A proline set in a loop between a lysine and a phenylalanine is the landmark of this binding site. It belongs to stage 0 sporulation protein F, a two-component response regulator from Bacillaceae, and lies beside a helix bearing exposed leucines. The binder is an 88-residue miniprotein. Every structure and binding effect described here is computed, not measured.

Target sequence: MNKGEIYVVDDEAGIRLLLSEIIGQEGFELKTFERPDIALNEALDNPPKLIFLDYLMESIRGDQFIKQLKEAHVDVPVVLMSGMASQELKETLNELDICHILEKPFSVSDVKRIINGVIGVNESGV

Starting binder sequence: DSEEREILEELAKELVRAVVKNDVVDAELVQLITPLVDVVMNDEGVDPEKLKRQVEEIKERVRNSKGISEEFKKKLLSILEKMEKALQ

Here is the predicted structure of the unmutated complex.
């Protein structure tokens, strides 16, 4: 059953494997990326349902990633994975209303909750 | 050491699958498992001292976790012990 495609952008193989297993269990197709610049180009051509993105990666920071999506009029929700406190990160990203935050450390149920909350809410405007 | 590497990779995947299938809520345990996968998946070979330290740390967290059943603890410990054995 194909519910759409989710991107995972993180340079840690363990995070990619963990999220791959969770996303697959939830019934979504998956694409993983080690580099955010490559993931961004792919998202501009083939927008996924959701992007999980590590906030602090070398080539493009998470806030620049989101800004480029908005400039290209690609309306894809982004979940930023970060070790920073959520309040500090929200203040940094105040004007990026398609952004959601997943704090590290996170549990399996945290990830599932975010997927269902973001994708379930977006269908029908609920 | 291609065979040892393959055994360790399959055990790391088994560990992750078990954690996901059981909806583990212990974020600290999940956080310890992902770097273990990175060590096992290292293209330049597995560092056995680093893997041993990470396995020991995960075993201790599993023993003390309040969010998983005793049966599941035994399963996780069994996987981790197989990883230790594969290093010998």
């Amino acid at each position: 059953m194909n519910k759409g495609e989710i991107y995972v952008v993180d340079d840690e193989a363990g995070i990619r494997l963990l999220l791959s297993e969770i996303i697959g269990q939830e019934g979504f197709e998956l694409k993983t990326f080690e580099r955010p610049d490559i993931a961004l180009n792919e998202a501009l051509d083939n927008p996924p349902k959701l992007i999980f993105l590590d906030y602090l990666m070398e080539s493009i920071r998470g806030d620049q990633f989101i800004k480029q999506l908005k400039e290209a009029h690609v309306d894809v929700p982004v979940v930023l994975m970060s070790g920073m406190a959520s309040q500090e990160l929200k203040e940094t990203l105040n004007e990026l209303d398609i952004c959601h935050i997943l704090e590290k450390p996170f549990s399996v149920s945290d990830v599932k909750r975010i997927i269902n909350g973001v994708i379930g809410v977006n269908e029908s405007g609920v | 050491d291609s065979e040892e590497r393959e055994i360790l990779e399959e055990l790391a995947k088994e560990l992750v699958r078990a954690v996901v299938k059981n909806d583990v809520v212990d974020a600290e345990l999940v956080q310890l498992i992902t770097p273990l996968v990175d060590v096992v998946m290292n293209d330049e070979g597995v560092d056995p001292e680093k893997l041993k330290r990470q396995v020991e740390e995960i075993k201790e967290r599993v023993r003390n976790s309040k969010g998983i059943s005793e049966e599941f603890k035994k399963k996780l410990l069994s996987i981790l012990e197989k990883m230790e054995k594969a290093l010998q």

The binder's first helix lies against target L17, L18 and E21, while its second runs from target P105 toward G14. The loop between them approaches target V108 and K112. Each mutant is made from, and compared with, the working design, meaning the best so far. All edits are to the binder.

## Mutant 1: K21R and V24I

Binder K21, in the first helix, grazes target Q25, and loop residue V24 forms a backbone hydrogen bond with target V108. What follows from slightly enlarging both?

Prediction: The calculation disfavors the pair, so it is dropped. R21 still grazes Q25, while I24 loses the hydrogen bond and only brushes target V108 and S109. The bulkier isoleucine may shift the loop.

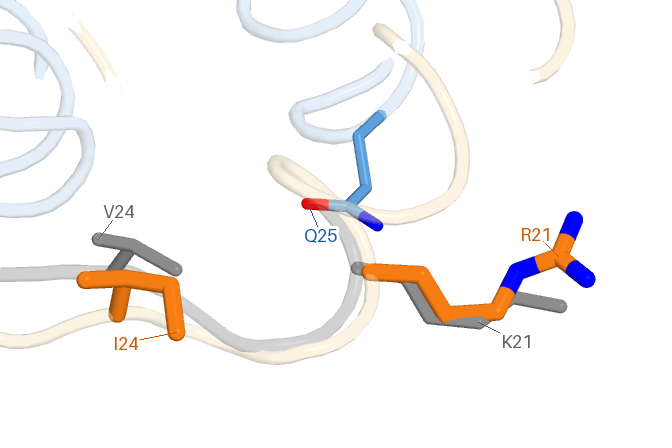
Binder edits V24I and K21R near target Q25, with old side chains gray, new ones orange and target residues blue. Here and below, any dashes link polar atoms that lie close in one sampled model; a bond that most other predictions lack is treated as absent in the text.

## Mutant 2: V16A and D23E

In the first helix, binder V16 rests against target L17, L18 and E21. Loop residue D23 forms a salt bridge with target K112. What if the valine shrinks and the acid lengthens?

Prediction: The loss is large, and the starting design stays. A16 reaches only L17, and E23 finds no lasting partner. Binder V24 loses its backbone bond, and V30 trades target L18 for F106. Thinner hydrophobic packing and the missing salt bridge probably both matter.

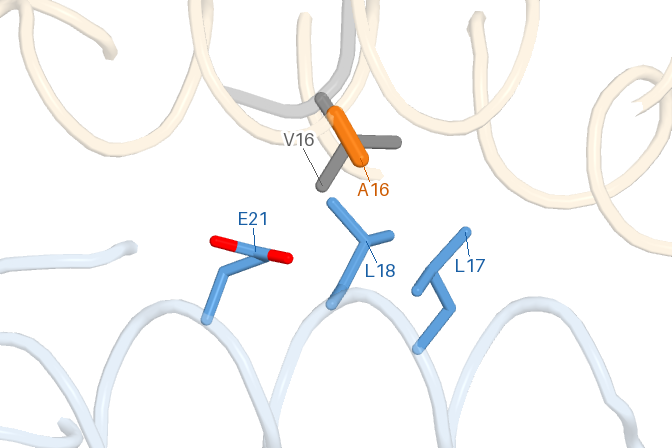
Binder edit V16A with target L17, L18 and E21.

## Mutant 3: V16L and D23K

How do those same positions, facing the target's leucines and K112, respond to a larger hydrophobic side chain and a reversed charge?

Prediction: Predicted affinity falls, and neither edit is kept. L16 holds target L17 and L18 but not E21, and K23 makes no stable contact. Binder V24, V30 and V37 also lose contacts. Leucine may fit less snugly, and a lysine cannot form a salt bridge with K112.

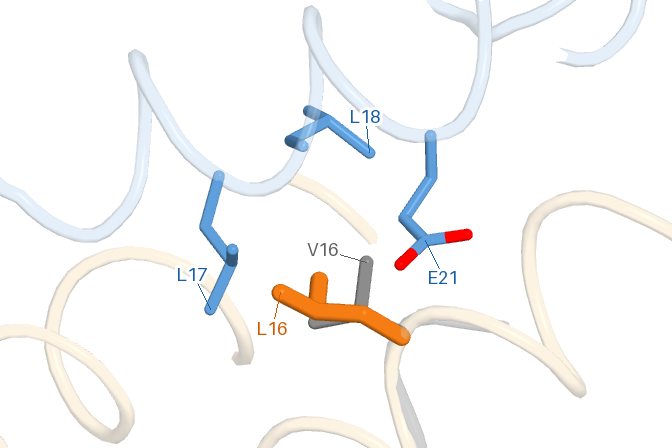
Binder edit V16L with target L17, L18 and E21.

## Mutant 4: V19A and V25I

Binder V19, in the first helix, skims target V108, while V25 in the loop skims target S107 and S109. Does it matter if one shrinks and the other grows?

Prediction: The pair is computed to be unfavorable and is set aside. A19 still skims V108, and I25 only S107. Such faint contacts do not explain the result.

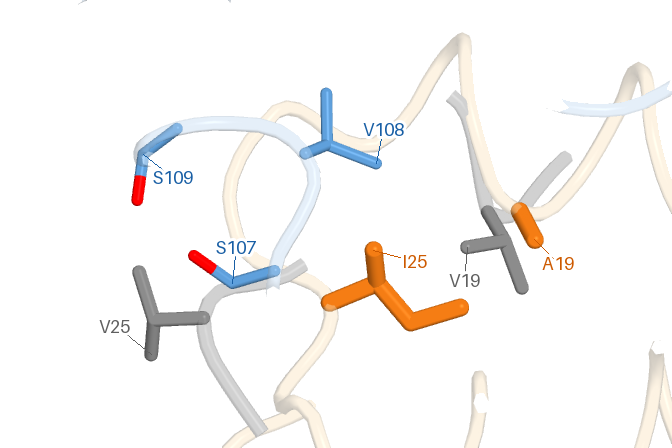
Binder edits V25I and V19A with target S107, V108 and S109.

## Mutant 5: D23A and Q31L

Binder D23 pairs with target K112, and Q31 in the second helix leans on target P105. What happens when both become nonpolar?

Prediction: This mutant is predicted to destabilize the complex and is discarded. L31 keeps the proline contact, but A23 has no partner, making the lost salt bridge the likelier cause.

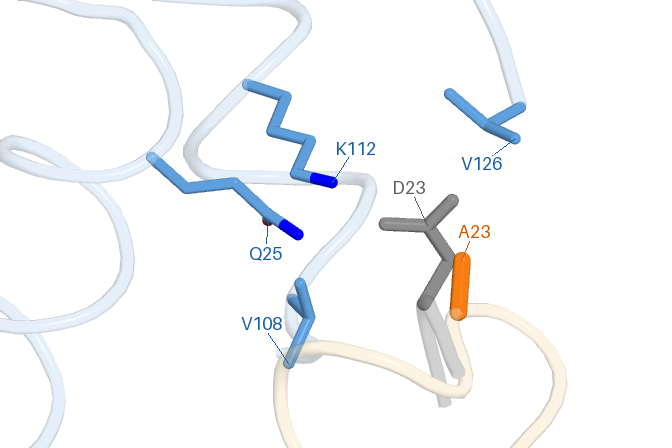
Binder edit D23A with target Q25, V108, K112 and V126.

## Mutant 6: V25T and D38T

Binder V25 lightly meets target S107 and S109. D38, in the second helix, hydrogen-bonds to the backbone of target A13 and G14 while lying against the likewise negative E12. How does threonine fare at both positions?

Prediction: Predicted affinity rises, and this becomes the working design. T25 keeps the light serine contacts. T38 retains the G14 bond and the E12 contact without the charge, so relief of repulsion is a plausible reason, though neither edit is tested alone. The gain comes despite binder V30 and V37 losing target L18 and L17, respectively.

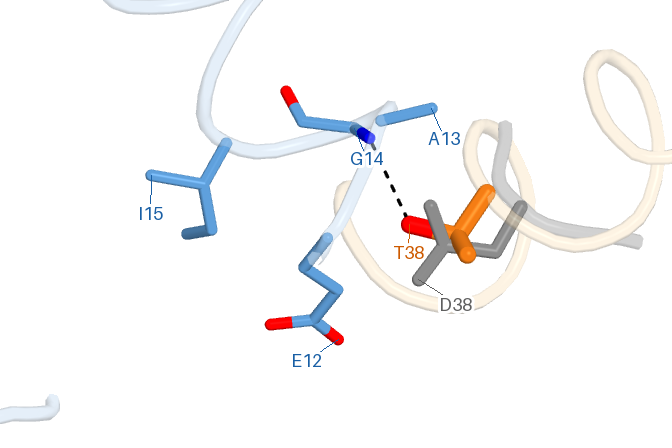
Binder edit D38T with target E12, A13, G14 and I15.

## Mutant 7: V24D and V37I

Binder V24 bonds to the backbone of target V108, and V37 in the second helix sits against target G14. What do a charge in the loop and extra bulk in the helix bring?

Prediction: The calculation sees little difference, so the working design stands. D24 loses the bond, while I37 extends to target L17. Binder T25 and V30 pick up target V108 and F106, and D23 fits less closely against K112. These shifts may cancel.

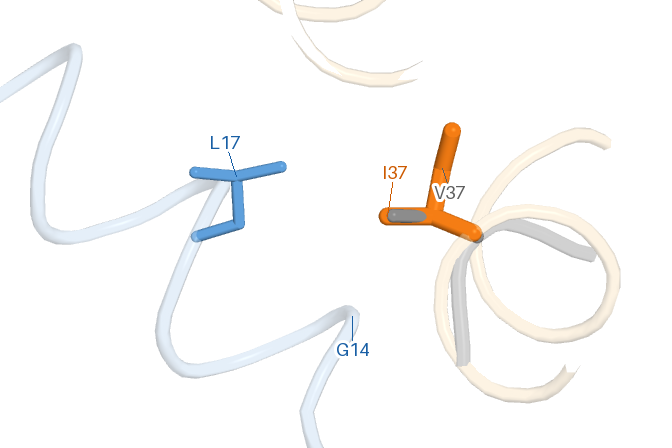
Binder edit V37I with target G14 and L17.

## Mutant 8: A27D and T38N

Binder A27, early in the second helix, nestles against target P105, F106 and S107. T38 contacts target E12 and bonds to G14. How do more polar replacements do?

Prediction: They give a predicted loss and are dropped. D27 retains only S107, while N38 bonds to the backbone of target A13 and G14 but leaves E12. Binder D23, V24 and T34 lose contacts, although K13 and V37 gain target L17. A charge probably suits the nonpolar proline and phenylalanine poorly.

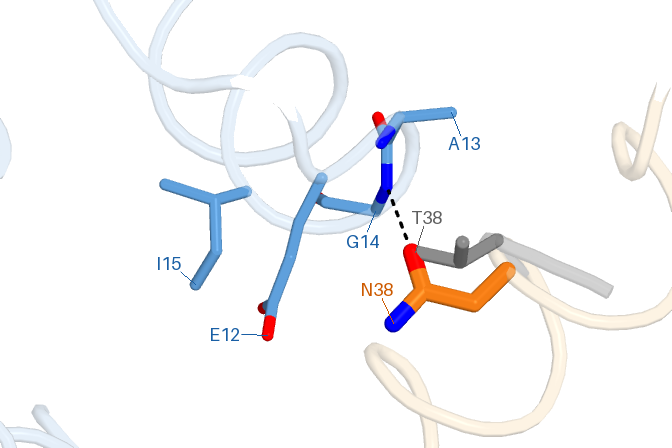
Binder edit T38N with target E12, A13, G14 and I15.

## Mutant 9: K21N and A27N

Binder K21 only grazes target Q25, whereas A27 fits against the target's P105 loop. What does asparagine do at both sites?

Prediction: The calculation strongly disfavors this mutant, and it is discarded. No reliable binding arrangement emerges, so new contacts cannot be read. Position 27 is the likelier culprit, given its closer involvement with the target.

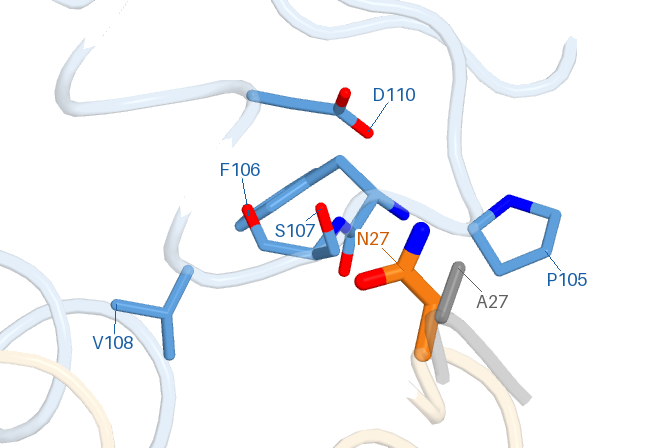
Binder edit A27N, laid onto the working design's pose, with target P105, F106, S107, V108 and D110.

## Mutant 10: V19F and D23Y

Binder V19 skims target V108, and D23 lies against target K112 in a salt bridge. What if both become aromatic?

Prediction: Predicted affinity falls, leaving the working design in place. F19 gains no real grip, and binder T34 loses target L18. Y23 touches and hydrogen-bonds to K112, but a neutral hydroxyl may be a poor substitute for a charged partner.

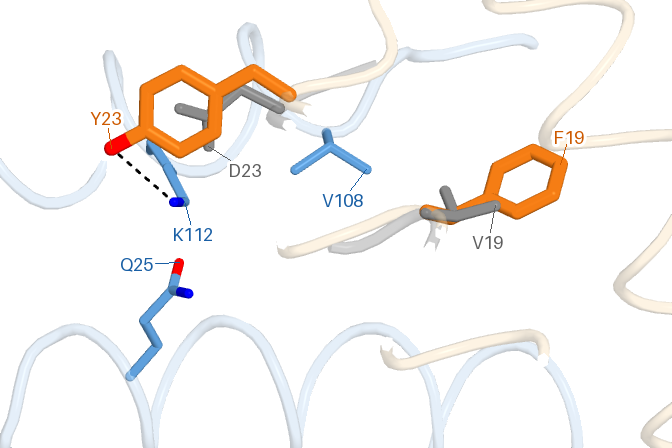
Binder edits D23Y and V19F with target Q25, V108 and K112.

## Mutant 11: R17Y and A27L

Binder R17, in the first helix, lies along target E21, and A27 meets target P105, F106 and S107. How do tyrosine and leucine compare?

Prediction: The pair is computed to be unfavorable and is not retained. Y17 hardly reaches E21 and lacks arginine's complementary charge. L27 keeps alanine's partners but may nudge the binder, since D23, V24 and T38 lose contacts while V20 gains target V108.

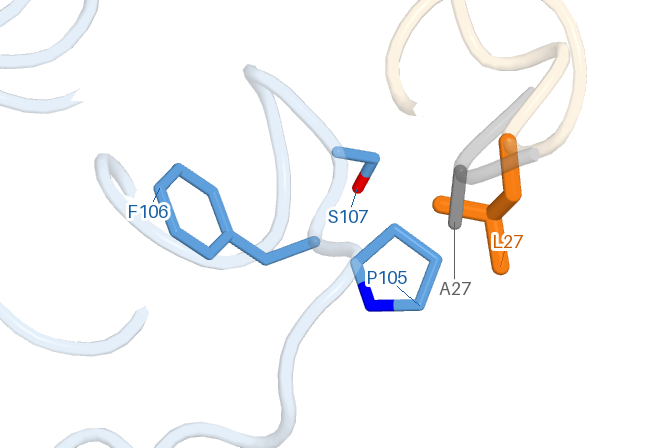
Binder edit A27L with target P105, F106 and S107.

## Mutant 12: P35D and N42D

Binder P35, within the second helix, brushes target E12, and N42 in the following loop brushes target A13. What is the effect of making both acidic?

Prediction: The pair is predicted to stabilize the complex and joins the working design. D35 sits near the like-charged E12 and D42 has no lasting contact, so direct interactions do not explain the gain. Removing proline may relax the helix, and binder V30 does regain target L18, but neither edit can be credited alone.

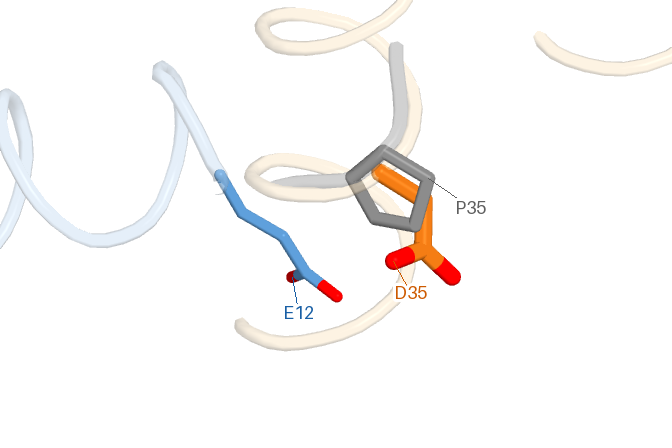
Binder edit P35D with target E12.

## Mutant 13: I33V and T34V

In the second helix, binder I33 has no regular target contact, while T34 rests on target G14, I15 and L18. What does valine offer at each?

Prediction: Predicted affinity holds level, and the edits are not adopted. V33 stays clear of the target, and V34 keeps threonine's partners. Shape seems to count for more here than the hydroxyl.

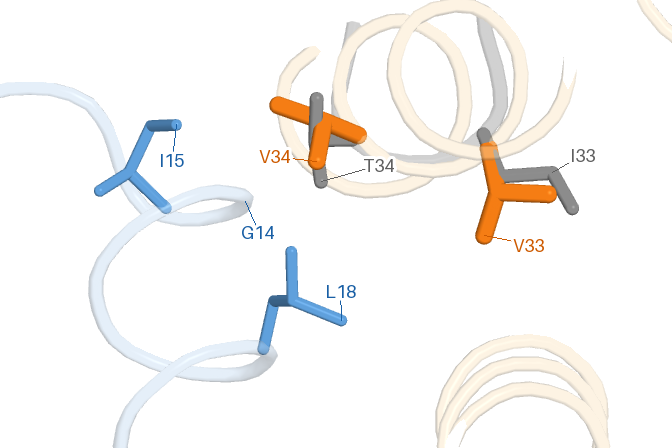
Binder edits T34V and I33V with target G14, I15 and L18.

## Mutant 14: V24D and T34V

Binder V24 bonds to target V108, and T34 covers target G14, I15 and L18. What happens when their substitutions are combined?

Prediction: The calculation is indifferent, and the working design stays. V34 preserves the packing, D24 lets go of the target, and binder V30 loses L18. The backbone bond appears dispensable.

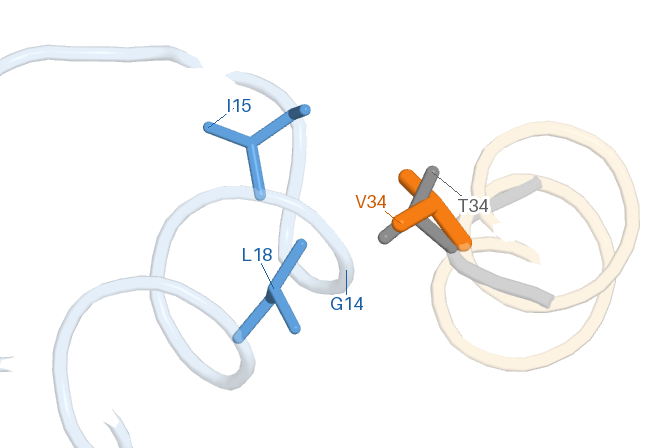
Binder edit T34V with target G14, I15 and L18.

## Mutant 15: K21R and V24D

Binder K21 grazes target Q25, near the bond between binder V24 and target V108. How does arginine fare alongside aspartate?

Prediction: There is no clear predicted gain or loss, and neither edit is kept. R21 still grazes Q25, while the backbone bond and binder V30's contact with target L18 disappear. This suggests that mutant 1 suffers from the isoleucine itself, rather than the arginine or the lost bond, though the backgrounds differ.

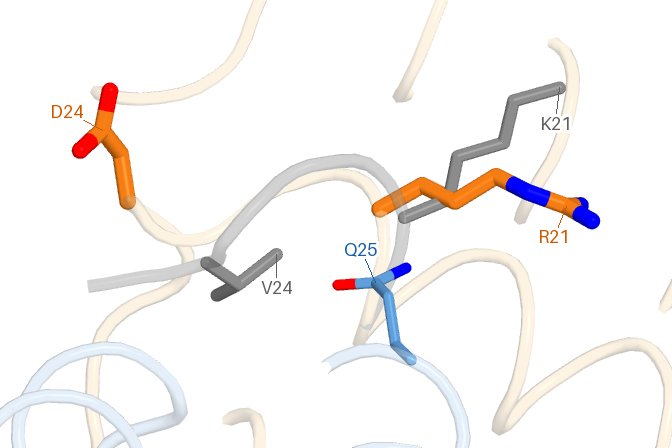
Binder edits V24D and K21R with target Q25.

## Mutant 16: E28P and Q31A

Both residues face target P105 from the second helix, binder E28 faintly and Q31 closely. What comes of proline and alanine here?

Prediction: The computed effect is about neutral, so the working design is unchanged. P28 loses touch with P105, and A31 only skims it. These contacts seem to contribute little, and proline is often tolerated near the start of a helix.

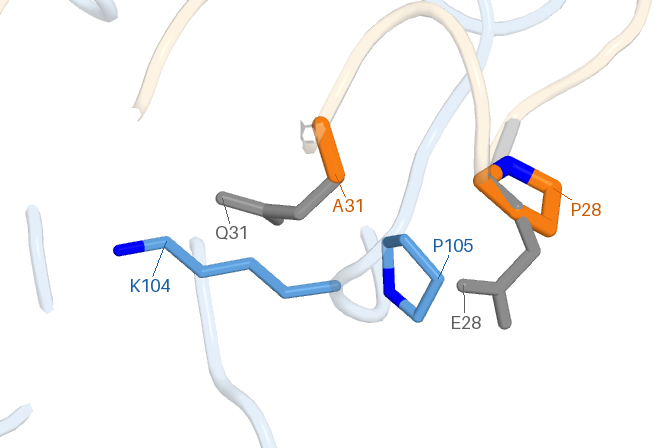
Binder edits Q31A and E28P with target K104 and P105.

## Mutant 17: A27Q and E28L

Binder A27 fits against target P105, F106 and S107, and E28 brushes P105. How do glutamine and leucine perform?

Prediction: Predicted affinity hardly moves, and the pair is left out. Q27 keeps alanine's partners and adds a hydrogen bond to target D110. L28 has no firm contact, and binder V30 loses target L18. Glutamine's flexible reach may offset its bulk, so size alone does not seem to govern this position.

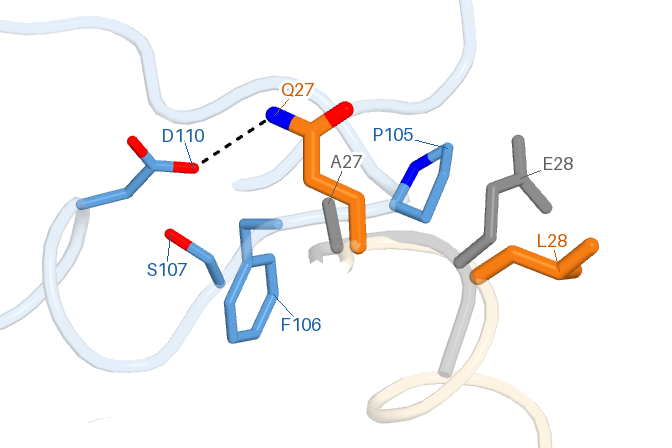
Binder edits A27Q and E28L with target P105, F106, S107 and D110.

## Mutant 18: E28Q and T34V

Binder E28 brushes target P105, and T34 lies on target G14, I15 and L18. What follows from removing the charge and the hydroxyl?

Prediction: The calculation finds them about even with the working design, which stands. Both new residues keep the old contacts, and binder V20 gains target Q25. Near-identical shapes probably explain the tie.

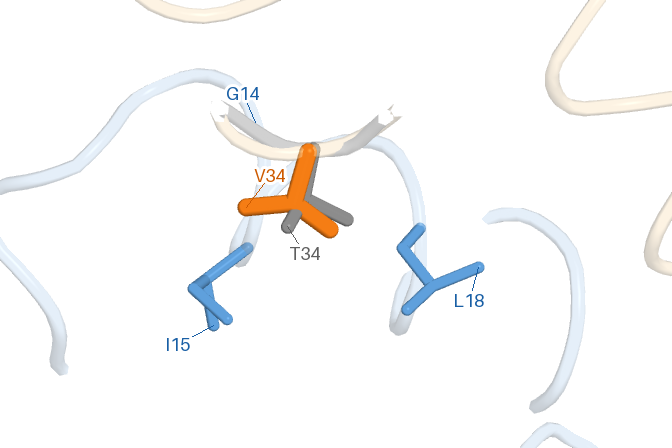
Binder edit T34V with target G14, I15 and L18.

## What this target wants

The best design is mutant 12, carrying V25T, P35D, D38T and N42D. The calculation favors it over the start and models its interface with confidence.

Final binder sequence: DSEEREILEELAKELVRAVVKNDVTDAELVQLITDLVTVVMDDEGVDPEKLKRQVEEIKERVRNSKGISEEFKKKLLSILEKMEKALQ

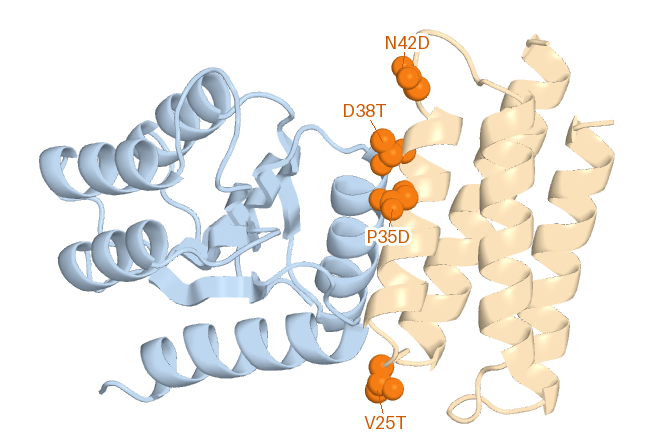
The final complex, with the target pale blue, the binder pale orange and side chains that differ from the start as orange spheres.

Because the edits come in pairs, preferences at single positions are inferences. The predictions favor compact side chains over the target's hydrophobic helix: binder V16, V20 and V30 around target L17, L18 and I22, and threonine or valine at binder position 34. They also favor complementary charges, with binder R17 beside target E21 and, above all, D23 against target K112. Every mutant replacing that aspartate gives a predicted loss.

Against target P105 and F106, alanine suits binder position 27 and glutamine is tolerated. Near target E12 and G14, the favored design has a neutral hydrogen-bonding threonine at position 38 and no proline at 35, although an acid there is acceptable. Binder positions 28 and 31 appear permissive.

The predictions argue against resizing binder V16, removing the charge of R17 or D23, and placing isoleucine at position 24 or aspartate, asparagine or leucine at position 27.